A nanobody against Salinimonas TusB

The surface covered by this nanobody lay on TusB, a sulfurtransferase complex subunit from Salinimonas. It comprised a helix bearing charged side chains and a methionine, the loop after that helix, and strands from both ends of the chain. All structures and binding effects described here were inferred by computation, and none was measured.

Target sequence: MLISISNTTLSDDRLCMLRSMQNASVVLMGDGVYLCERLNDMGVDVMVYQPDAQTRGVDTSKYRTLNAASLVNLSDNHKTWVSW

Starting nanobody: QVQLVESGGGLVQAGGSLRLSCAASGRTFGILLMGWFRQAPGKEREFVAVVNWADGTTDYAHSVKGRFTISRDNAKNTVYLQMNSLKPEDTAVYYCAVFSQVSSGGLQDYWGQGTQVTVSS

A model of the two together, with the target as the first chain:
Amino acid sequence: MLISISNTTLSDDRLCMLRSMQNASVVLMGDGVYLCERLNDMGVDVMVYQPDAQTRGVDTSKYRTLNAASLVNLSDNHKTWVSW
Amino acid sequence: QVQLVESGGGLVQAGGSLRLSCAASGRTFGILLMGWFRQAPGKEREFVAVVNWADGTTDYAHSVKGRFTISRDNAKNTVYLQMNSLKPEDTAVYYCAVFSQVSSGGLQDYWGQGTQVTVSS
Repeated sequence: MLISISNTTLSDDRLCMLRSMQNASVVLMGDGVYLCERLNDMGVDVMVYQPDAQTRGVDTSKYRTLNAASLVNLSDNHKTWVSW
Repeated sequence: QVQLVESGGGLVQAGGSLRLSCAASGRTFGILLMGWFRQAPGKEREFVAVVNWADGTTDYAHSVKGRFTISRDNAKNTVYLQMNSLKPEDTAVYYCAVFSQVSSGGLQDYWGQGTQVTVSS
């Protein structure tokens, strides 16, 4: 399933779920891009929406990034988009 | 508001099986994810299994994959957890969880009261 995170507040239960899921695609966008280091340090494999990271001054050199075209492509391969 | 009622917990010998149920009631039309977490004494609550309510896809914690099976009955707003090949390390309080879409544009978490599962060696 596709999970998007657009803000910086996640409960411990949601973080545990992200760490433990095996079939989740996690996309950081909006203010969620600030979580990339924290989630990566916890072992969560994330993709970062580059335009939102760029406007916020977040360094994404260590992460997979998405542009508008690749984000659309990603969403086309999933029936549901879960906004956390 | 969503109310959750778990059932099916109990005492079982190692290698045994149990089937948990969780029924959701109230404002259930917004349910996106439904599943199970567990918490052993002195430990943080951990993810066990989830089903995506829209498409029926499932995901499992590595520690339970192949032994536990989550299933759903959409007509009854109910999920089941079939637990096979139980081990003493599966001993915990098992919580049903619902992640439901809210009008403010996100998910709200709802939790049941929990049901105790005890696996004796």

Numbering is sequential along each chain and follows no antibody scheme. In the starting model, the binder's framework met the helix, with Arg45 salt-bridged to target Asp13 and with Phe37 and Phe47 against target Met17. CDR2 reached the target loop around Asn23, CDR3 engaged target Arg14, and CDR1 touched the strands. Each mutant was made from the current lead, initially the starting nanobody.

The leucine 33 to tryptophan mutant was dropped, as it was predicted to bind far worse. In CDR1, Leu33 had rested against target Met1 and Val82, whereas the mutant could not be placed reliably on the target. The bulky indole may have been too large for that space.

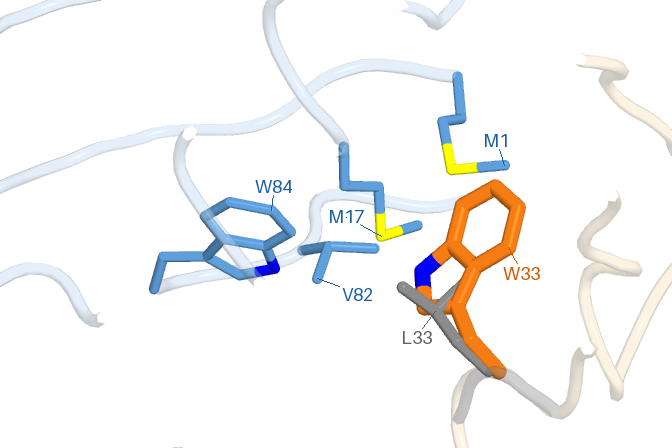
Leucine 33 to tryptophan, with the old side chain in gray, the new one in orange, and target Met1, Met17, Val82 and Trp84 in blue. Throughout, dashed lines are the polar contacts of just the one model drawn; the text counts only contacts that most of the models share.

Against the current lead, the glycine 106 to leucine mutant tied on predicted affinity and was not kept. Neither residue at this CDR3 position made a lasting contact with the target. Binder Ala54 settled against target Thr80, to no evident benefit.

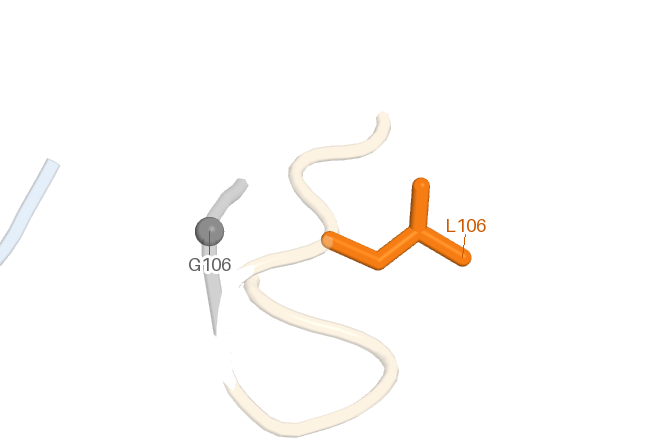
Glycine 106 to leucine, with no target residue near enough to draw.

The sequence containing alanine 54 to isoleucine was computed to bind about as tightly, so the lead stood. Both side chains only grazed target Thr80 from CDR2, suggesting that the extra hydrophobic bulk found little to cover. Elsewhere, binder Leu33 lost its contact with target Val82.

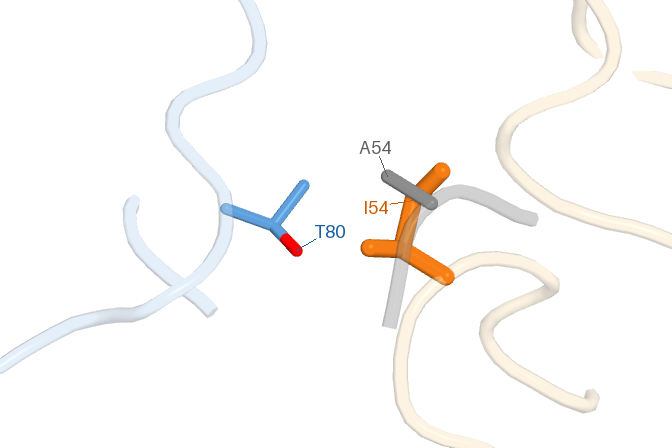
Alanine 54 to isoleucine, beside target Thr80.

With alanine 54, leucine 107 and aspartate 109 all changed to tyrosine, the binder was predicted to bind far less tightly, and the mutant was discarded. In CDR3, Asp109 had formed a salt bridge with target Arg14, while Leu107 had lain against target Arg14 and Trp84 and hydrogen-bonded to that arginine through its backbone. The mutant adopted a different pose, with Tyr107 on target Trp81 and Ser83, Tyr109 at target Ala68, Leu71 and Val72, and Tyr54 without a stable partner. Losing the hold on the arginine was a plausible cause, but the three effects could not be separated.

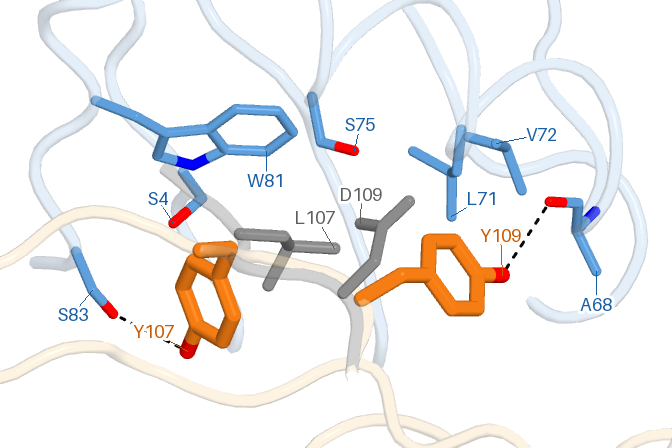
Leucine 107 to tyrosine and aspartate 109 to tyrosine, with target residues including Ala68, Leu71, Val72, Trp81 and Ser83.

The phenylalanine 99 to leucine mutant was rejected for much weaker predicted binding. Phe99 in CDR3 had pressed on target Met17, and no dependable pose emerged with leucine. Aromatic rings pair well with methionine, and the smaller aliphatic side chain probably could not supply the same fit.

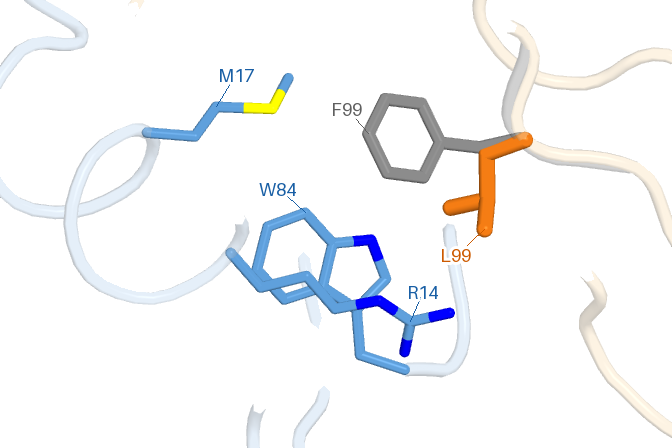
Phenylalanine 99 to leucine, with target Arg14, Met17 and Trp84.

Against the current lead, the serine 104 to tyrosine mutant won on predicted affinity and became the new lead. Neither residue at this CDR3 position held a steady contact with the target, and the only contact gained was between binder Ala54 and target Thr80. The contacts did not explain the improvement.

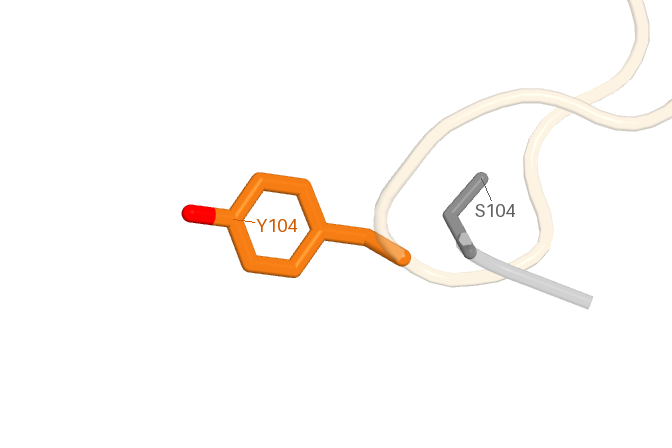
Serine 104 to tyrosine, with no target residue near enough to draw.

The sequence containing glycine 105 to tyrosine bound more loosely in the model and was set aside. Gly105 in CDR3 had brushed target Asn7, while the tyrosine found no lasting partner. Packing was also lost between binder Asn52 and target Met1, and between binder Ala54 and target Thr80. The loop may have needed the backbone freedom of glycine.

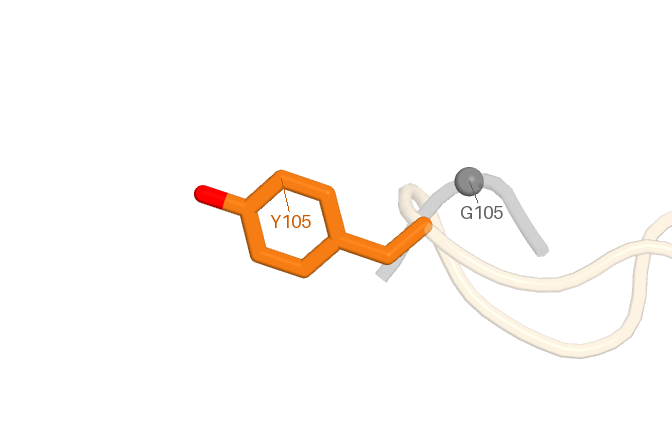
Glycine 105 to tyrosine, with no target residue near enough to draw.

With leucine 32 to alanine, the binder was predicted to bind more tightly, and the substitution was carried forward alongside Tyr104. Leu32 in CDR1 had leaned on target Val82, which the alanine scarcely reached. However, binder Val102 gained contacts with target Ser83 and Trp84, including a hydrogen bond between its backbone and that of the serine. Trimming the side chain may have let CDR3 approach the target strand.

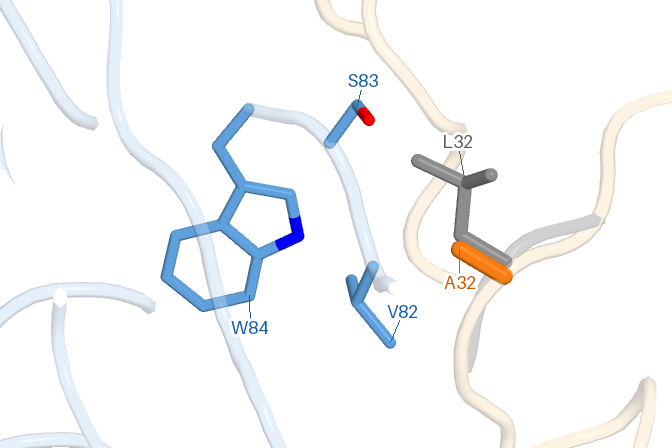
Leucine 32 to alanine, with target Val82, Ser83 and Trp84.

The mutant combining asparagine 52 to tyrosine, alanine 54 to isoleucine and aspartate 55 to glutamate was a keeper, predicted to bind better, and all three CDR2 substitutions entered the lead. Asn52 had touched target Met1 and hydrogen-bonded to target Thr80. Tyr52 spread across target Met1, Met21, Asn23 and Ala24 and hydrogen-bonded to the backbone of that asparagine. Binder Glu55 retained the aspartate's hydrogen bond to target Thr80, added one to the backbone of target Met1, and lay against both residues and target Lys79. Binder Ile54 rested on target Thr80, as the alanine had.

Elsewhere, binder Leu33 traded target Met17, Val82 and Trp84 for Met21, binder Phe47 reached target Cys16, and binder Glu44 came near the like charge of target Asp12. The longer reach of the tyrosine and glutamate offered a likely explanation, since the isoleucine alone had been neutral in an earlier background, but this mutant did not isolate any of them.

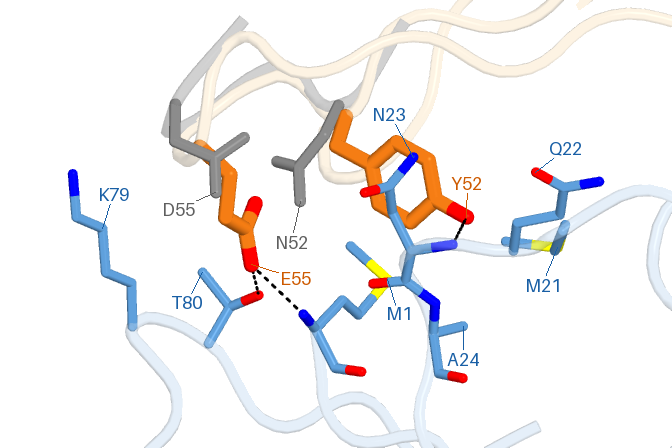
Asparagine 52 to tyrosine and aspartate 55 to glutamate, with target Met1, Met21 through Ala24, Lys79 and Thr80.

Against the current lead, the threonine 57 to asparagine mutant came out level on computed affinity and was not adopted. This CDR2 position stayed against target Asn23 and gained a hydrogen bond to it. Such a bond may only have replaced one with water.

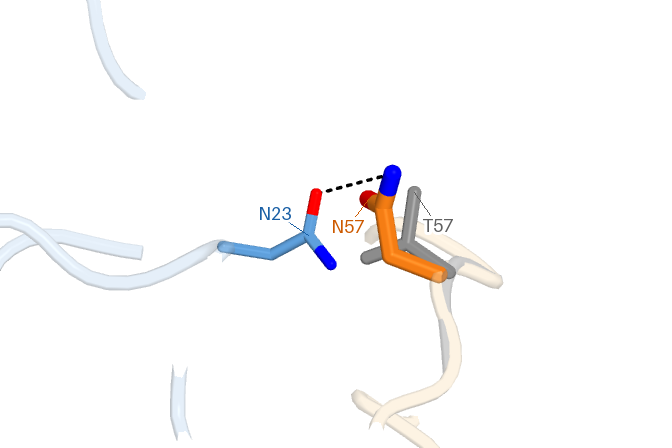
Threonine 57 to asparagine, beside target Asn23.

The sequence containing aspartate 109 to tryptophan was predicted to bind far more loosely and was dropped. The substitution removed the CDR3 salt bridge to target Arg14, and the complex could no longer be modelled with confidence. As with the earlier tyrosine here, a large neutral ring replaced a small acid, so lost charge, added bulk or both could have been responsible.

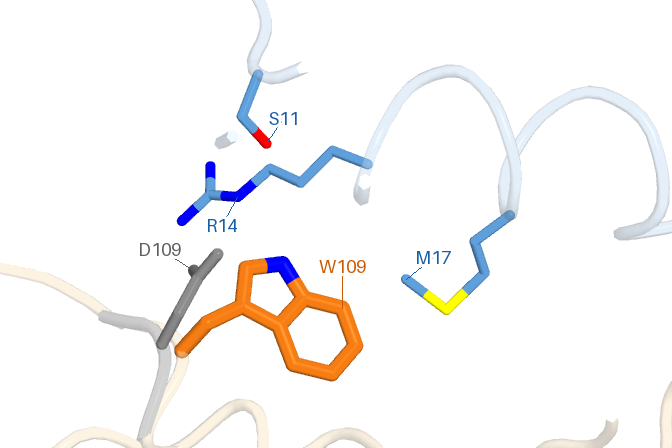
Aspartate 109 to tryptophan, with target Ser11, Arg14 and Met17.

With tyrosine 52 to alanine, leucine 107 to phenylalanine and glutamine 108 to alanine, the binder was expected to bind less tightly, and the lead was unchanged. Ala52 gave up the tyrosine's broad contacts and touched only target Thr80. Phe107 lay on target Arg14 and Trp84 but lacked the leucine's contact with target Val82 and its backbone hydrogen bonds to target Arg14 and Ser83. Binder position 108 skimmed the arginine either way, and neighbouring contacts shifted. The losses at 52 and 107 seemed the likelier causes, in unknown proportion.

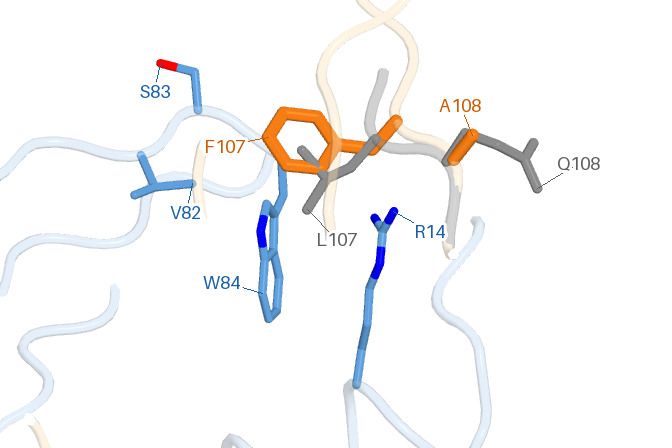
Leucine 107 to phenylalanine and glutamine 108 to alanine, with target Arg14, Val82, Ser83 and Trp84.

The alanine 32 to arginine mutant was discarded, with far worse predicted binding. Ala32 had made only glancing contact with target Met1 and Val82, and the arginine yielded no trustworthy pose. A long, charged side chain probably suited these hydrophobic neighbours poorly, consistent with the earlier preference for alanine over leucine.

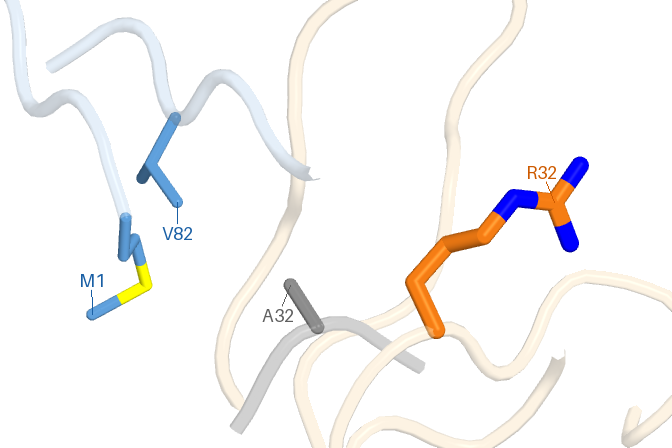
Alanine 32 to arginine, with target Met1 and Val82.

Against the current lead, the glutamate 55 to asparagine mutant lost heavily on predicted affinity and was not kept. The hydrogen bonds to target Met1 and Thr80 disappeared, leaving a faint contact with target Lys79. Binder Tyr52 also shifted from target Met21 toward Thr80 and Val82. The shorter, neutral amide presumably lacked both the glutamate's reach and its attraction to the nearby lysine.

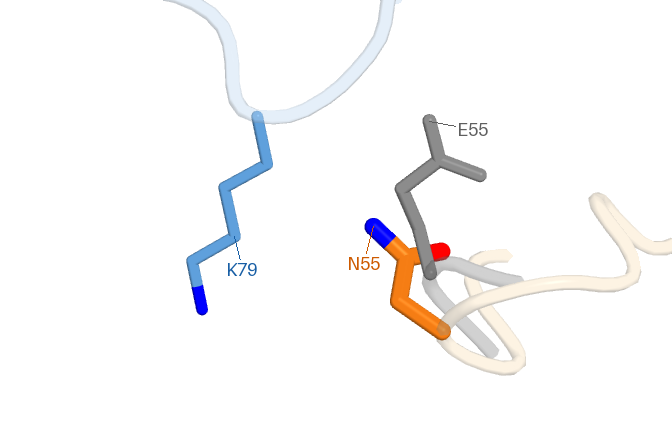
Glutamate 55 to asparagine, beside target Lys79.

The sequence containing leucine 33 to asparagine, threonine 58 to leucine and leucine 107 to glutamate was computed to bind much more loosely and was rejected. In the lead, Leu33 had contacted target Met1 and Met21, the Thr58 backbone in CDR2 had hydrogen-bonded to target Asn23, and Leu107 had covered target Val82 and Trp84. No reliable pose was found for the mutant. Making two hydrophobic contact residues polar was a plausible cause, though no single substitution could be blamed.

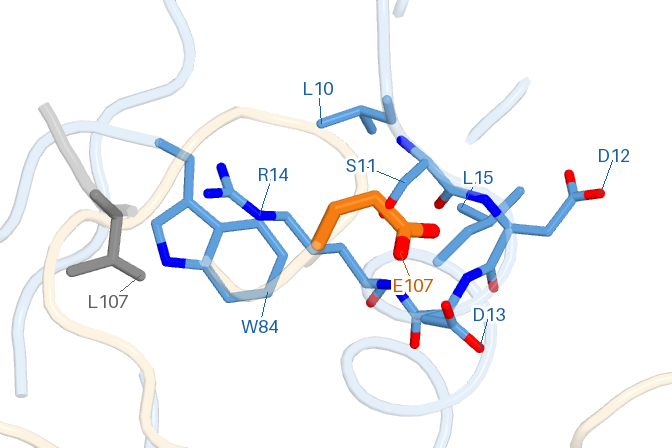
Leucine 107 to glutamate, with target Leu10 through Leu15 and Trp84.

With aspartate 59 to alanine, the modelled binder held the target less tightly, so the aspartate stayed. From CDR2, Asp59 had run along target Ser20 through Asn23, hydrogen-bonding to the backbone of target Gln22 and Asn23 and to the latter's side chain. Alanine touched only target Met21, and binder Tyr52 and Thr58 lost their hydrogen bonds to target Asn23. The carboxylate appeared to organize a wider polar network on this loop.

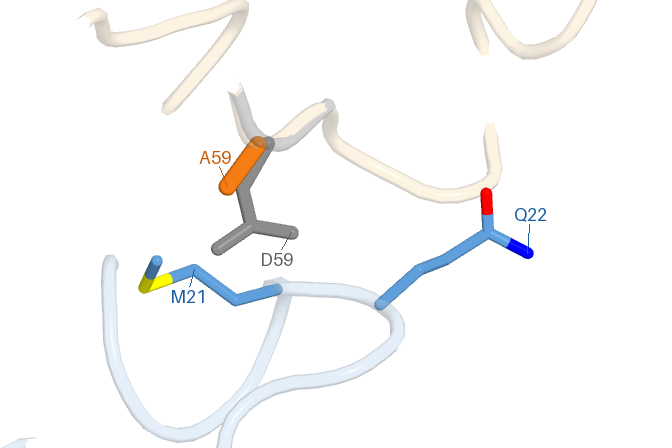
Aspartate 59 to alanine, with target Met21 and Gln22.

The best design overall carried leucine 32 to alanine, asparagine 52 to tyrosine, alanine 54 to isoleucine, aspartate 55 to glutamate and serine 104 to tyrosine. It was predicted to bind far better than the starting nanobody, and its interface was modelled with confidence.

Final sequence: QVQLVESGGGLVQAGGSLRLSCAASGRTFGIALMGWFRQAPGKEREFVAVVYWIEGTTDYAHSVKGRFTISRDNAKNTVYLQMNSLKPEDTAVYYCAVFSQVSYGGLQDYWGQGTQVTVSS

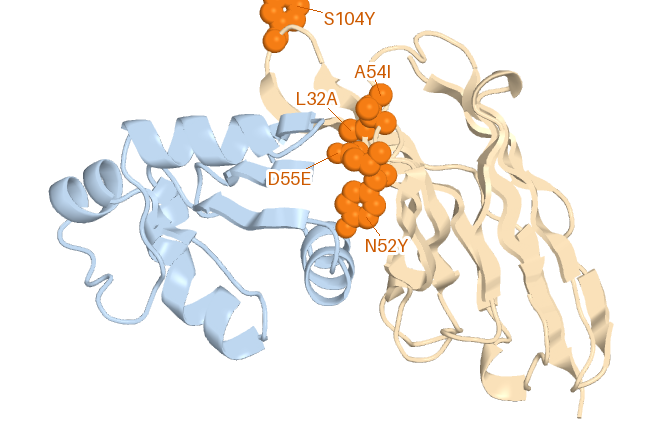
The whole final complex, with the target in pale blue, the binder in pale orange, and side chains that differ from the start as orange spheres.

On the target's helix, the predictions favored an aromatic ring at binder position 99 against target Met17 and a small acid at 109 opposite target Arg14. The framework contacts, including the salt bridge from Arg45 to target Asp13, were present in the final model but were never tested by substitution. In CDR2, the favored combination was Tyr52 spanning target Met1 and the loop, a long acid at 55 reaching target Met1, Lys79 and Thr80, and Asp59 bonding to the loop backbone. Near the strands, the best model had a small residue at binder position 32 and kept leucines at 33 and 107, although 107 was only changed in combination. Binder Tyr104 helped for no visible reason. The predictions argued against large rings at binder positions 33, 105 and 109, arginine at 32, leucine at 99, and shorter neutral replacements for the acids at 55 and 59.